# A nanobody against a putative restriction endonuclease from Acidobacteriota

The surface covered by this nanobody comprised a loop near the target's N-terminus, the helix after it, adjoining strands and a short loop and helix from later in the chain. The target was a putative restriction endonuclease domain-containing protein from Acidobacteriota, possibly just one of its domains. All structures and outcomes were computed, not measured.

Target sequence: MALPQQFLPTISAEQYLEIERFSETRHEFLDGVVYAMAGESPDHSTICYNLSGITHAQLSSKPCRGFSPNMKVRAGIGGLYAYPDLMIVCGEAQFHDEQGDVLLNPTVIFEVLSPSTEKYDRGEKFRRYRTEIESLQDYVLVSQDQLRVEHHHREADGAWSQSEAIGKDGVIVLNSIDCTVPLAEVYRNTEAAK

Starting nanobody: QVQLVETGGGLVQPGGSLRLSCAASGFTFGNSLMGWARQVPGKGLEWVSYIFGDGLYFYQDSVKGRFTISRDNAKSTVYLQMNSLKPEDTAVYYCATARIDLDSGRYFESWGQGTQVTVSS

Predicted starting complex, target first:
Amino acid sequence: MALPQQFLPTISAEQYLEIERFSETRHEFLDGVVYAMAGESPDHSTICYNLSGITHAQLSSKPCRGFSPNMKVRAGIGGLYAYPDLMIVCGEAQFHDEQGDVLLNPTVIFEVLSPSTEKYDRGEKFRRYRTEIESLQDYVLVSQDQLRVEHHHREADGAWSQSEAIGKDGVIVLNSIDCTVPLAEVYRNTEAAK
Amino acid sequence: QVQLVETGGGLVQPGGSLRLSCAASGFTFGNSLMGWARQVPGKGLEWVSYIFGDGLYFYQDSVKGRFTISRDNAKSTVYLQMNSLKPEDTAVYYCATARIDLDSGRYFESWGQGTQVTVSS
């Protein structure tokens, strides 16, 4: 008997959130389908820590705050619910509901790339973020296996530009939040920096 | 090579219970998405329940509260405990493993041969 290959049913975003809020591990949601998140490597964890430190130090006098990877983001109602590695909001944070666990309006999103998600983070995930999150000004992709950071920036006319920084002397400038992100600091204490 | 073997089907009266088991081999079970689907006579194939490697699970509305999916990663086995069975539950029940591909949206990918459940007075 031949069984259809696209058989998994979709669930509503409300069902996802209800169940996800009680889960011991994190899952992302895309168009009704739930995806388990991979565990993180030591370098992934260290890079996330470094990014938080770099941005926190420079944002102390500004009306901006950072959110750790346990905060979800929503890109489109019923579309994408994900856990970025770091989000920065300038101004008042807006949330999906009173639970306060799904952010709507990040100014900057950082993602630390892994081999299993790299294509998705550069592709469909970024497409959802840039089309559905009006507040988003910068999307930053940080490599784990080399000193390389890709930077996507929303221009005044709404178009997105791309640049990159490579090596220990590389620097990313995030004008939207007035932060400078030196790669030497991003990769400090990582195997990739050796 | 993926192999899925279902057991535990049979004939039962309305209100009765059955426990289906699915022994799995040929892949990394502990982080796999596993599930149950059923082929209902006169209707198409429908999903029943699925469970992630970390234990998160979902049920079709018609079986919530009556069916319980579980897994034992040490034994590479997934279970479906079916209580308060109704004639509508009569079907061939298939164990499946799923691969969710963000590019193609594939769902259940590999299937067992199925086990018959008949609920009849």
């Amino acid at each position: 008997m031949a069984l259809p290959q696209q058989f998994l049913p979709t669930i509503s975003a409300e069902q996802y959130l209800e169940i996800e809020r009680f889960s011991e591990t994190r899952h992302e949601f895309l168009d009704g389908v739930v995806y388990a998140m991979a565990g993180e490597s030591p370098d992934h964890s260290t890079i996330c820590y470094n990014l938080s430190g770099i941005t926190h130090a420079q944002l102390s006098s500004k009306p901006c705050r950072g959110f750790s990877p346990n905060m979800k983001v929503r890109a489109g109602i019923g579309g994408l619910y994900a856990y970025p590695d770091l989000m920065i909001v300038c101004g008042e944070a807006q949330f999906h509901d009173e639970q306060g666990d799904v952010l709507l309006n990040p100014t900057v999103i950082f993602e630390v790339l892994s081999p299993s998600t790299e294509k998705y983070d550069r592709g469909e995930k970024f497409r959802r973020y840039r089309t559905e999150i009006e507040s988003l000004q910068d999307y930053v992709l940080v490599s784990q296996d080399q000193l390389r950071v890709e930077h996507h920036h929303r221009e005044a006319d709404g178009a997105w530009s791309q640049s990159e920084a490579i090596g220990k002397d590389g620097v990313i400038v995030l004008n939207s939040i007035d932060c400078t992100v030196p790669l030497a600091e991003v990769y400090r204490n990582t195997e990739a920096a050796k | 090579q993926v192999q899925l073997v279902e057991t535990g089907g049979g004939l039962v009266q309305p209100g009765g219970s059955l426990r289906l088991s699915c022994a799995a081999s040929g892949f990394t079970f502990g982080n796999s998405l596993m599930g149950w689907a059923r082929q209902v006579p006169g209707k198409g194939l429908e999903w029943v329940s699925y469970i992630f490697g970390d234990g998160l699970y979902f049920y079709q509305d018609s079986v919530k509260g009556r069916f319980t999916i579980s897994r034992d990663n040490a034994k590479s086995t997934v279970y479906l405990q079916m209580n308060s069975l109704k004639p509508e539950d009569t079907a061939v029940y298939y164990c499946a493993t799923a691969r969710i591909d963000l590019d193609s949206g594939r769902y259940f990918e590999s299937w067992g041969q199925g086990t018959q459940v008949t609920v009849s007075s």

Residues are numbered sequentially along each chain, not by an antibody scheme. Every mutation was in the nanobody, and each variant was made from and compared with the current lead, initially the starting design.

## 1. L56E

Leu56 in CDR2 rested against target Ile19 and His27. Predicted affinity fell with glutamate there. The variant could not be placed reliably, perhaps because a carboxylate suited this partly hydrophobic patch poorly.

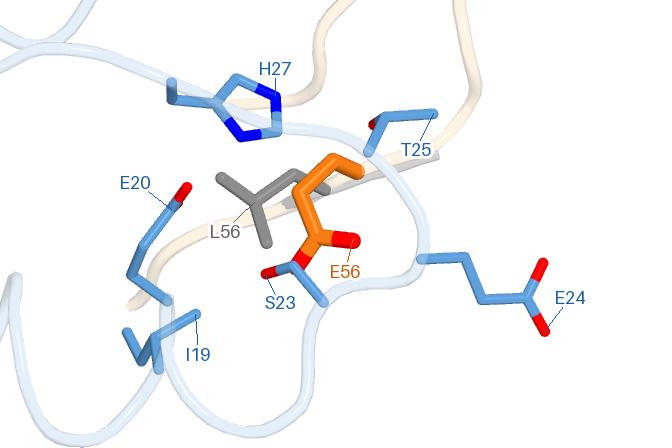
L56E near target Ile19, Glu20 and His27, with the old side chain gray, the new one orange and target residues blue. Here and below, any dashes link polar atoms that lie close in one sampled model; some don't hold up in repeat predictions, and the text doesn't count them.

## 2. F52V

The ring of CDR2's Phe52 lay against target His27, Val34 and Ala36. Valine was predicted to be harmful. No dependable binding geometry emerged, but the shorter side chain probably could not span these strand residues.

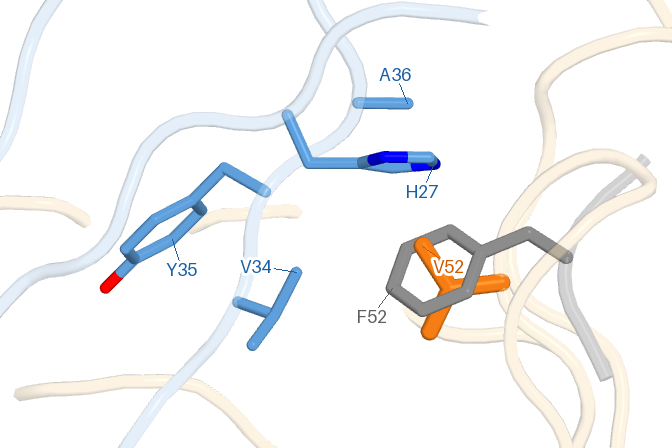
F52V with target His27, Val34, Tyr35 and Ala36.

## 3. Y50R

Tyr50, also in CDR2, contacted target Pro9. With arginine, predicted affinity fell steeply and the modelled complex became uncertain. Aromatic rings pair well with proline, and a flexible, charged side chain was likely a poor substitute.

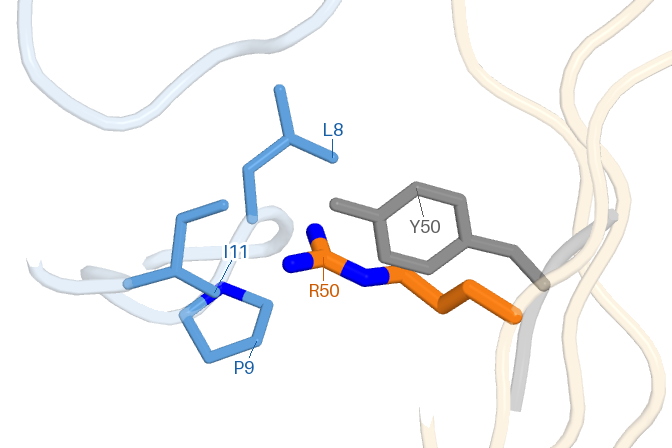
Y50R with target Leu8, Pro9 and Ile11.

## 4. A98Y

Ala98 in CDR3 only grazed target Leu8. Tyrosine raised predicted affinity, and this variant became the current lead.

Tyr98 brushed target Phe7 and Pro9. Nanobody Asp103 exchanged its salt bridge to target Lys119 for contact with Thr117 and hydrogen bonds to the backbone of Lys119 and Tyr120, while nanobody Phe108 left target Phe7. Since the ring's own contacts were light, the gain may have come partly from CDR3 settling differently.

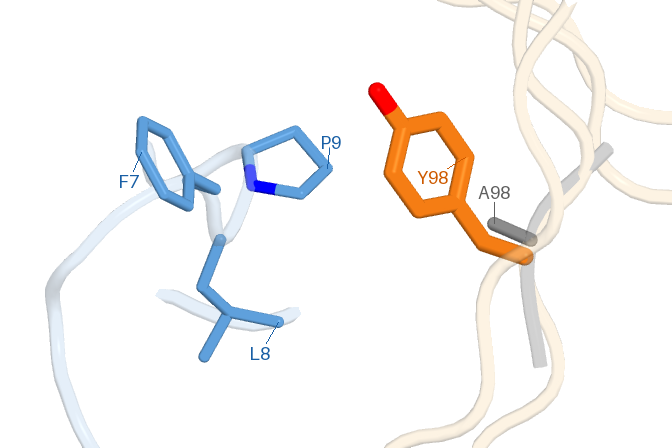
A98Y with target Phe7, Leu8 and Pro9.

## 5. L56E

In the Tyr98 design, Leu56 still touched target Ile19 and His27. Glutamate was predicted to be very harmful. Again the nanobody had no trustworthy placement, consistent with a need for nonpolar contact here.

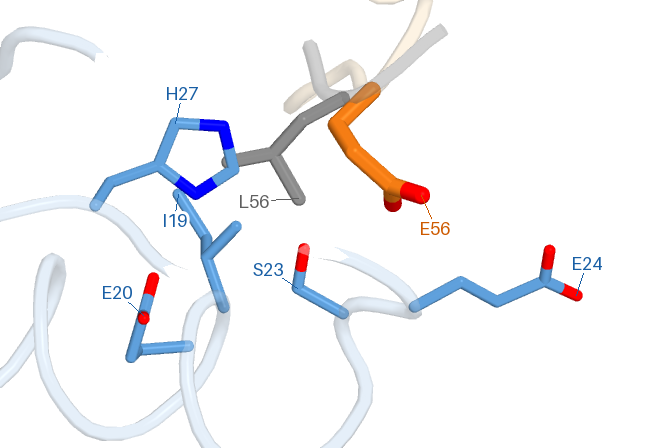
L56E with target Ile19, Glu20, Ser23 and His27.

## 6. L56E+Y107L

Leu56 met target Ile19 and His27, while CDR3's Tyr107 lay against target Leu8 and hydrogen-bonded to the backbone of Phe7. Replacing both sent predicted affinity sharply down. The binding mode was unresolved, and because L56E alone had already been damaging, Y107L's share could not be judged.

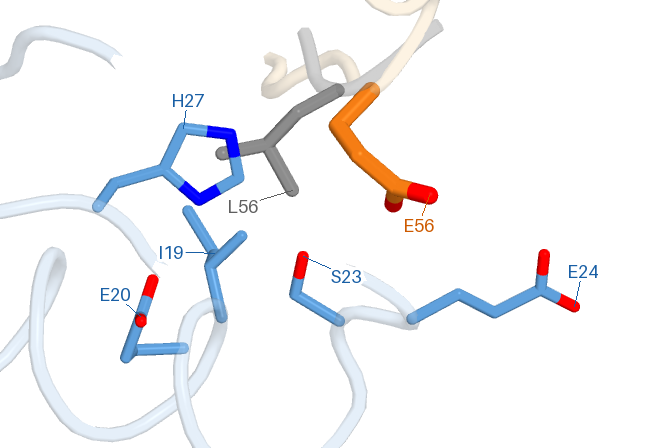
The L56E site of L56E+Y107L, with target Ile19, Glu20 and His27.

## 7. F58Y+E109D

Phe58 in CDR2 covered target Ile11, Ile19 and Val34, and Glu109 in CDR3 skimmed target Phe7. The pair of mutations was predicted to be helpful, and both entered the current lead.

Tyr58 kept the hydrophobic contacts and added target Gln15, a plausible neighbour for its polar tip. Asp109 lightly touched target Gln5, Gln6 and Phe7. Elsewhere, nanobody Leu102 reached target Thr117, and nanobody Tyr107 reached target Val33. Neither mutation could be credited alone.

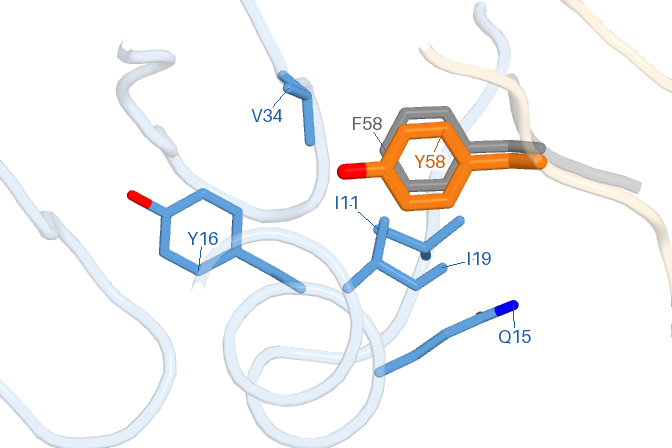
The F58Y site of F58Y+E109D, with target Ile11, Gln15, Ile19 and Val34.

## 8. I100L

Ile100 in CDR3 leaned on target Tyr35. Leucine was predicted to be harmless but no real improvement, so isoleucine stayed. Leu100 retained the contact, which suggested that either isomer could reach the ring in this design.

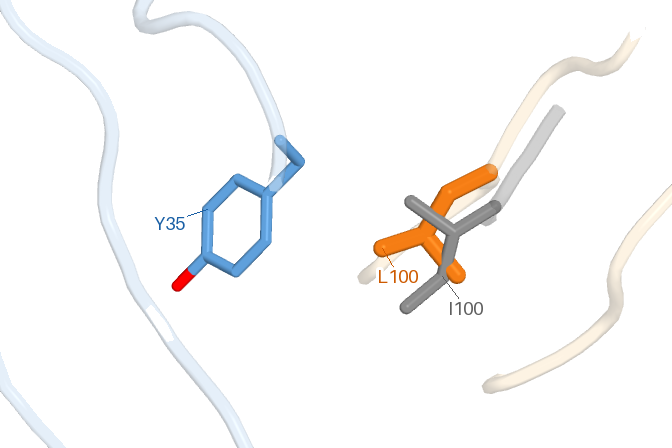
I100L beside target Tyr35.

## 9. L102F

CDR3's Leu102 sat among target Tyr35, Thr117 and Tyr120. Phenylalanine lowered predicted affinity. It kept both tyrosines but lost Thr117, while nanobody Tyr58 lost target Gln15 and nanobody Tyr107 gained target Gln6. A flat, rigid ring may have fitted this site less closely than branched leucine.

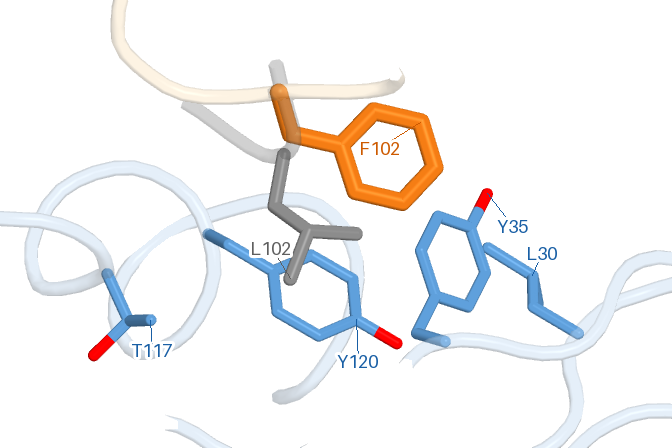
L102F with target Leu30, Tyr35, Thr117 and Tyr120.

## 10. Y58W

Tyr58 contacted target Ile11, Gln15, Ile19 and Val34. Predicted affinity rose with tryptophan, which was carried into the current lead.

Of those partners, Trp58 kept only Ile11. Hydrogen bonds also disappeared from nanobody Asp103 to the target's Glu118 backbone and from the nanobody's Tyr107 backbone to target Gln6. The broad indole may have covered Ile11 better, but the contacts did not explain the gain.

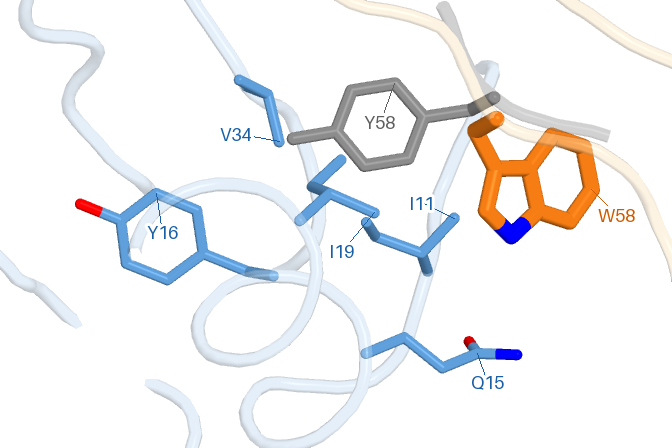
Y58W with target Ile11, Gln15, Tyr16, Ile19 and Val34.

## 11. L56E

With Trp58 nearby, Leu56 continued to rest on target Ile19 and His27. Glutamate brought a large fall in predicted affinity.

The nanobody shifted position. Glu56 stayed against target His27 and hydrogen-bonded to Ser23 and the Glu24 backbone, but left Ile19. Framework Leu45 and Trp47 both lost target Phe7, and Trp47 also lost Leu8. Nanobody Ala37 and Leu45 now met target Pro9, and Trp47 met Ile11. The new hydrogen bonds apparently could not repay the lost hydrophobic contacts.

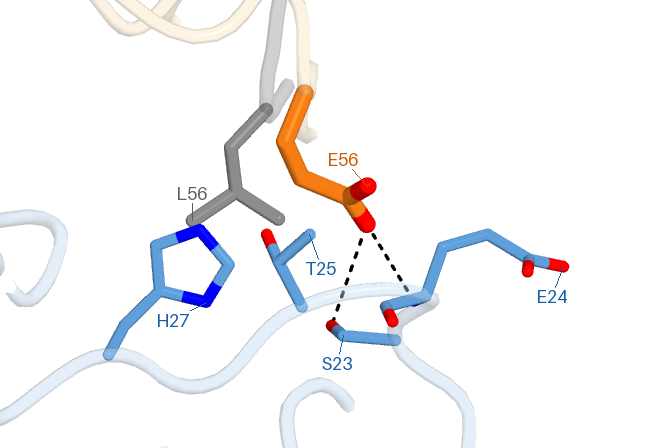
L56E with target Ser23, Glu24, Thr25 and His27, the old nanobody overlaid on the new pose.

## 12. Y107L

Tyr107 spanned target Leu8 and Val33. On its own, leucine was predicted to be strongly harmful.

Leu107 reached only Leu8. Nanobody Tyr98 picked up target Val33 but lost a hydrogen bond to the Phe7 backbone, and nanobody Leu102 parted from target Thr117. The tyrosine ring probably both covered the target and braced CDR3.

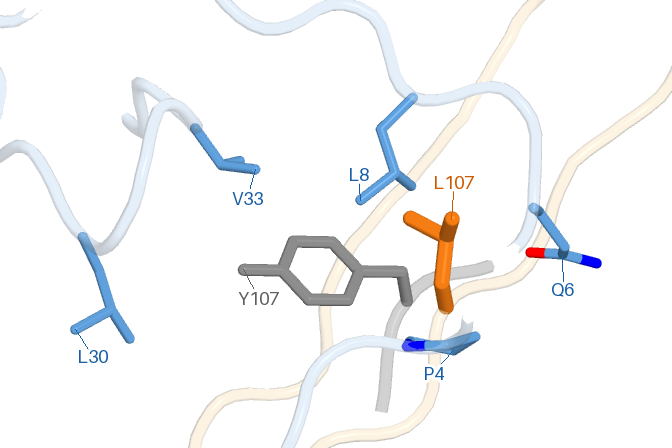
Y107L with target Gln6, Leu8, Leu30 and Val33.

## 13. I100L

In the Trp58 design, Ile100 still pressed against target Tyr35. This time leucine cut predicted affinity severely.

Leu100 made only glancing contact with target Leu30, Val33 and Tyr35. The mutation had been neutral alongside Tyr58, when the Tyr35 contact survived. Tolerance therefore seemed to depend on the surrounding design allowing close contact with that ring.

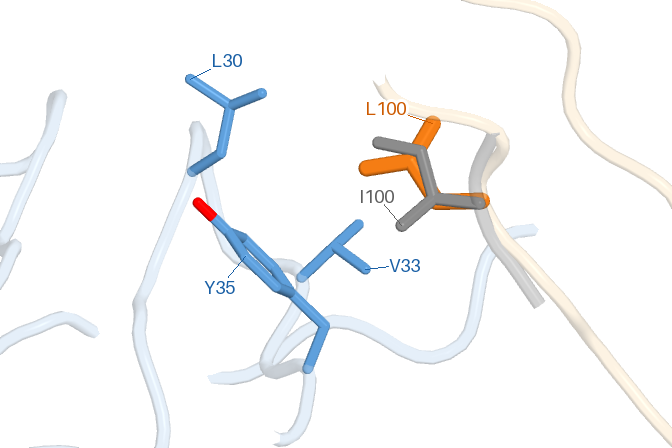
I100L with target Leu30, Val33 and Tyr35.

## 14. Y107N

Asparagine replaced Tyr107, whose ring touched target Leu8 and Val33. The predicted loss of affinity was large.

Like leucine, Asn107 kept Leu8 but missed Val33. The hydrogen bond from nanobody Tyr98 to the target's Phe7 backbone vanished again, as did nanobody Leu102's contact with target Thr117. Similar losses from polar and nonpolar replacements pointed to the ring's size and shape as the important features.

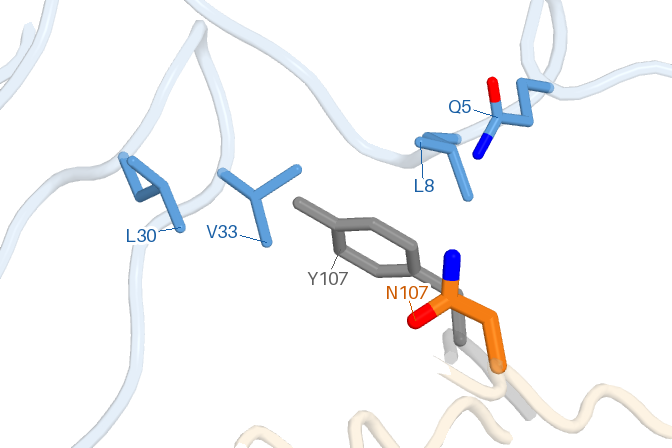
Y107N with target Gln5, Leu8, Leu30 and Val33.

## 15. L102Q+D103I

Leu102 touched target Tyr35, Thr117 and Tyr120. Its neighbour Asp103 lay against target Thr117 and Lys119 and hydrogen-bonded to the backbone of Lys119 and Tyr120. Together, the mutations were predicted to be highly harmful.

No credible arrangement of the complex resulted. Glutamine made a hydrophobic contact point polar, and isoleucine removed a hydrogen-bonding side chain, so either or both could have been responsible.

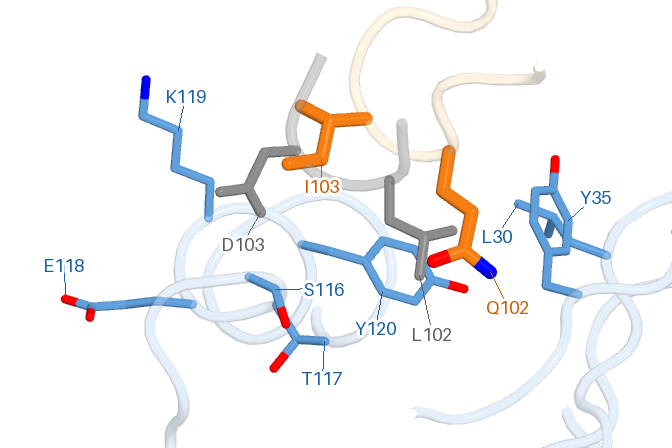
L102Q+D103I with target Tyr35, Thr117, Lys119 and Tyr120.

## The final design and what the target favored

The best design was variant 10, which differed from the start by F58W+A98Y+E109D. Its predicted affinity was far higher, and its interface was modelled with confidence.

Final nanobody: QVQLVETGGGLVQPGGSLRLSCAASGFTFGNSLMGWARQVPGKGLEWVSYIFGDGLYWYQDSVKGRFTISRDNAKSTVYLQMNSLKPEDTAVYYCATYRIDLDSGRYFDSWGQGTQVTVSS

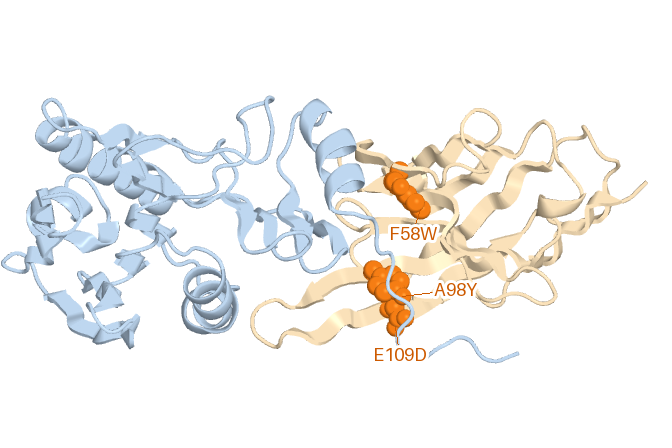
The final complex, with the target pale blue, the nanobody pale orange and side chains changed from the start as orange spheres.

The predictions favored large hydrophobic side chains along the target's N-terminal loop. Framework Leu45, Trp47 and Trp111 met target Phe7, although they were never varied. Nanobody Tyr50 and Tyr98 contacted target Pro9, with Tyr98 also hydrogen-bonding to the Phe7 backbone. Tryptophan was preferred at position 58, against target Ile11, and tyrosine at 107, across Leu8 and Val33.

Over the strands and helices, the favored nanobody residues were aromatic Phe52 against target His27, Val34 and Tyr35, nonpolar Leu56 against Ile19, and aliphatic Ile100 and Leu102 against Tyr35. Polar anchors came from nanobody Asp54, hydrogen-bonded to target Thr25 and His27, and Asp103, hydrogen-bonded to the target's Lys119 and Tyr120 backbone. Neither was tested alone, nor was Asp109.

The predictions argued against glutamate at 56, arginine at 50, smaller side chains at 52 or 107, phenylalanine at 102 and reversing the polarity of 102 and 103 together. They also favored keeping isoleucine at 100, where even leucine was tolerated in only one of the two designs tried.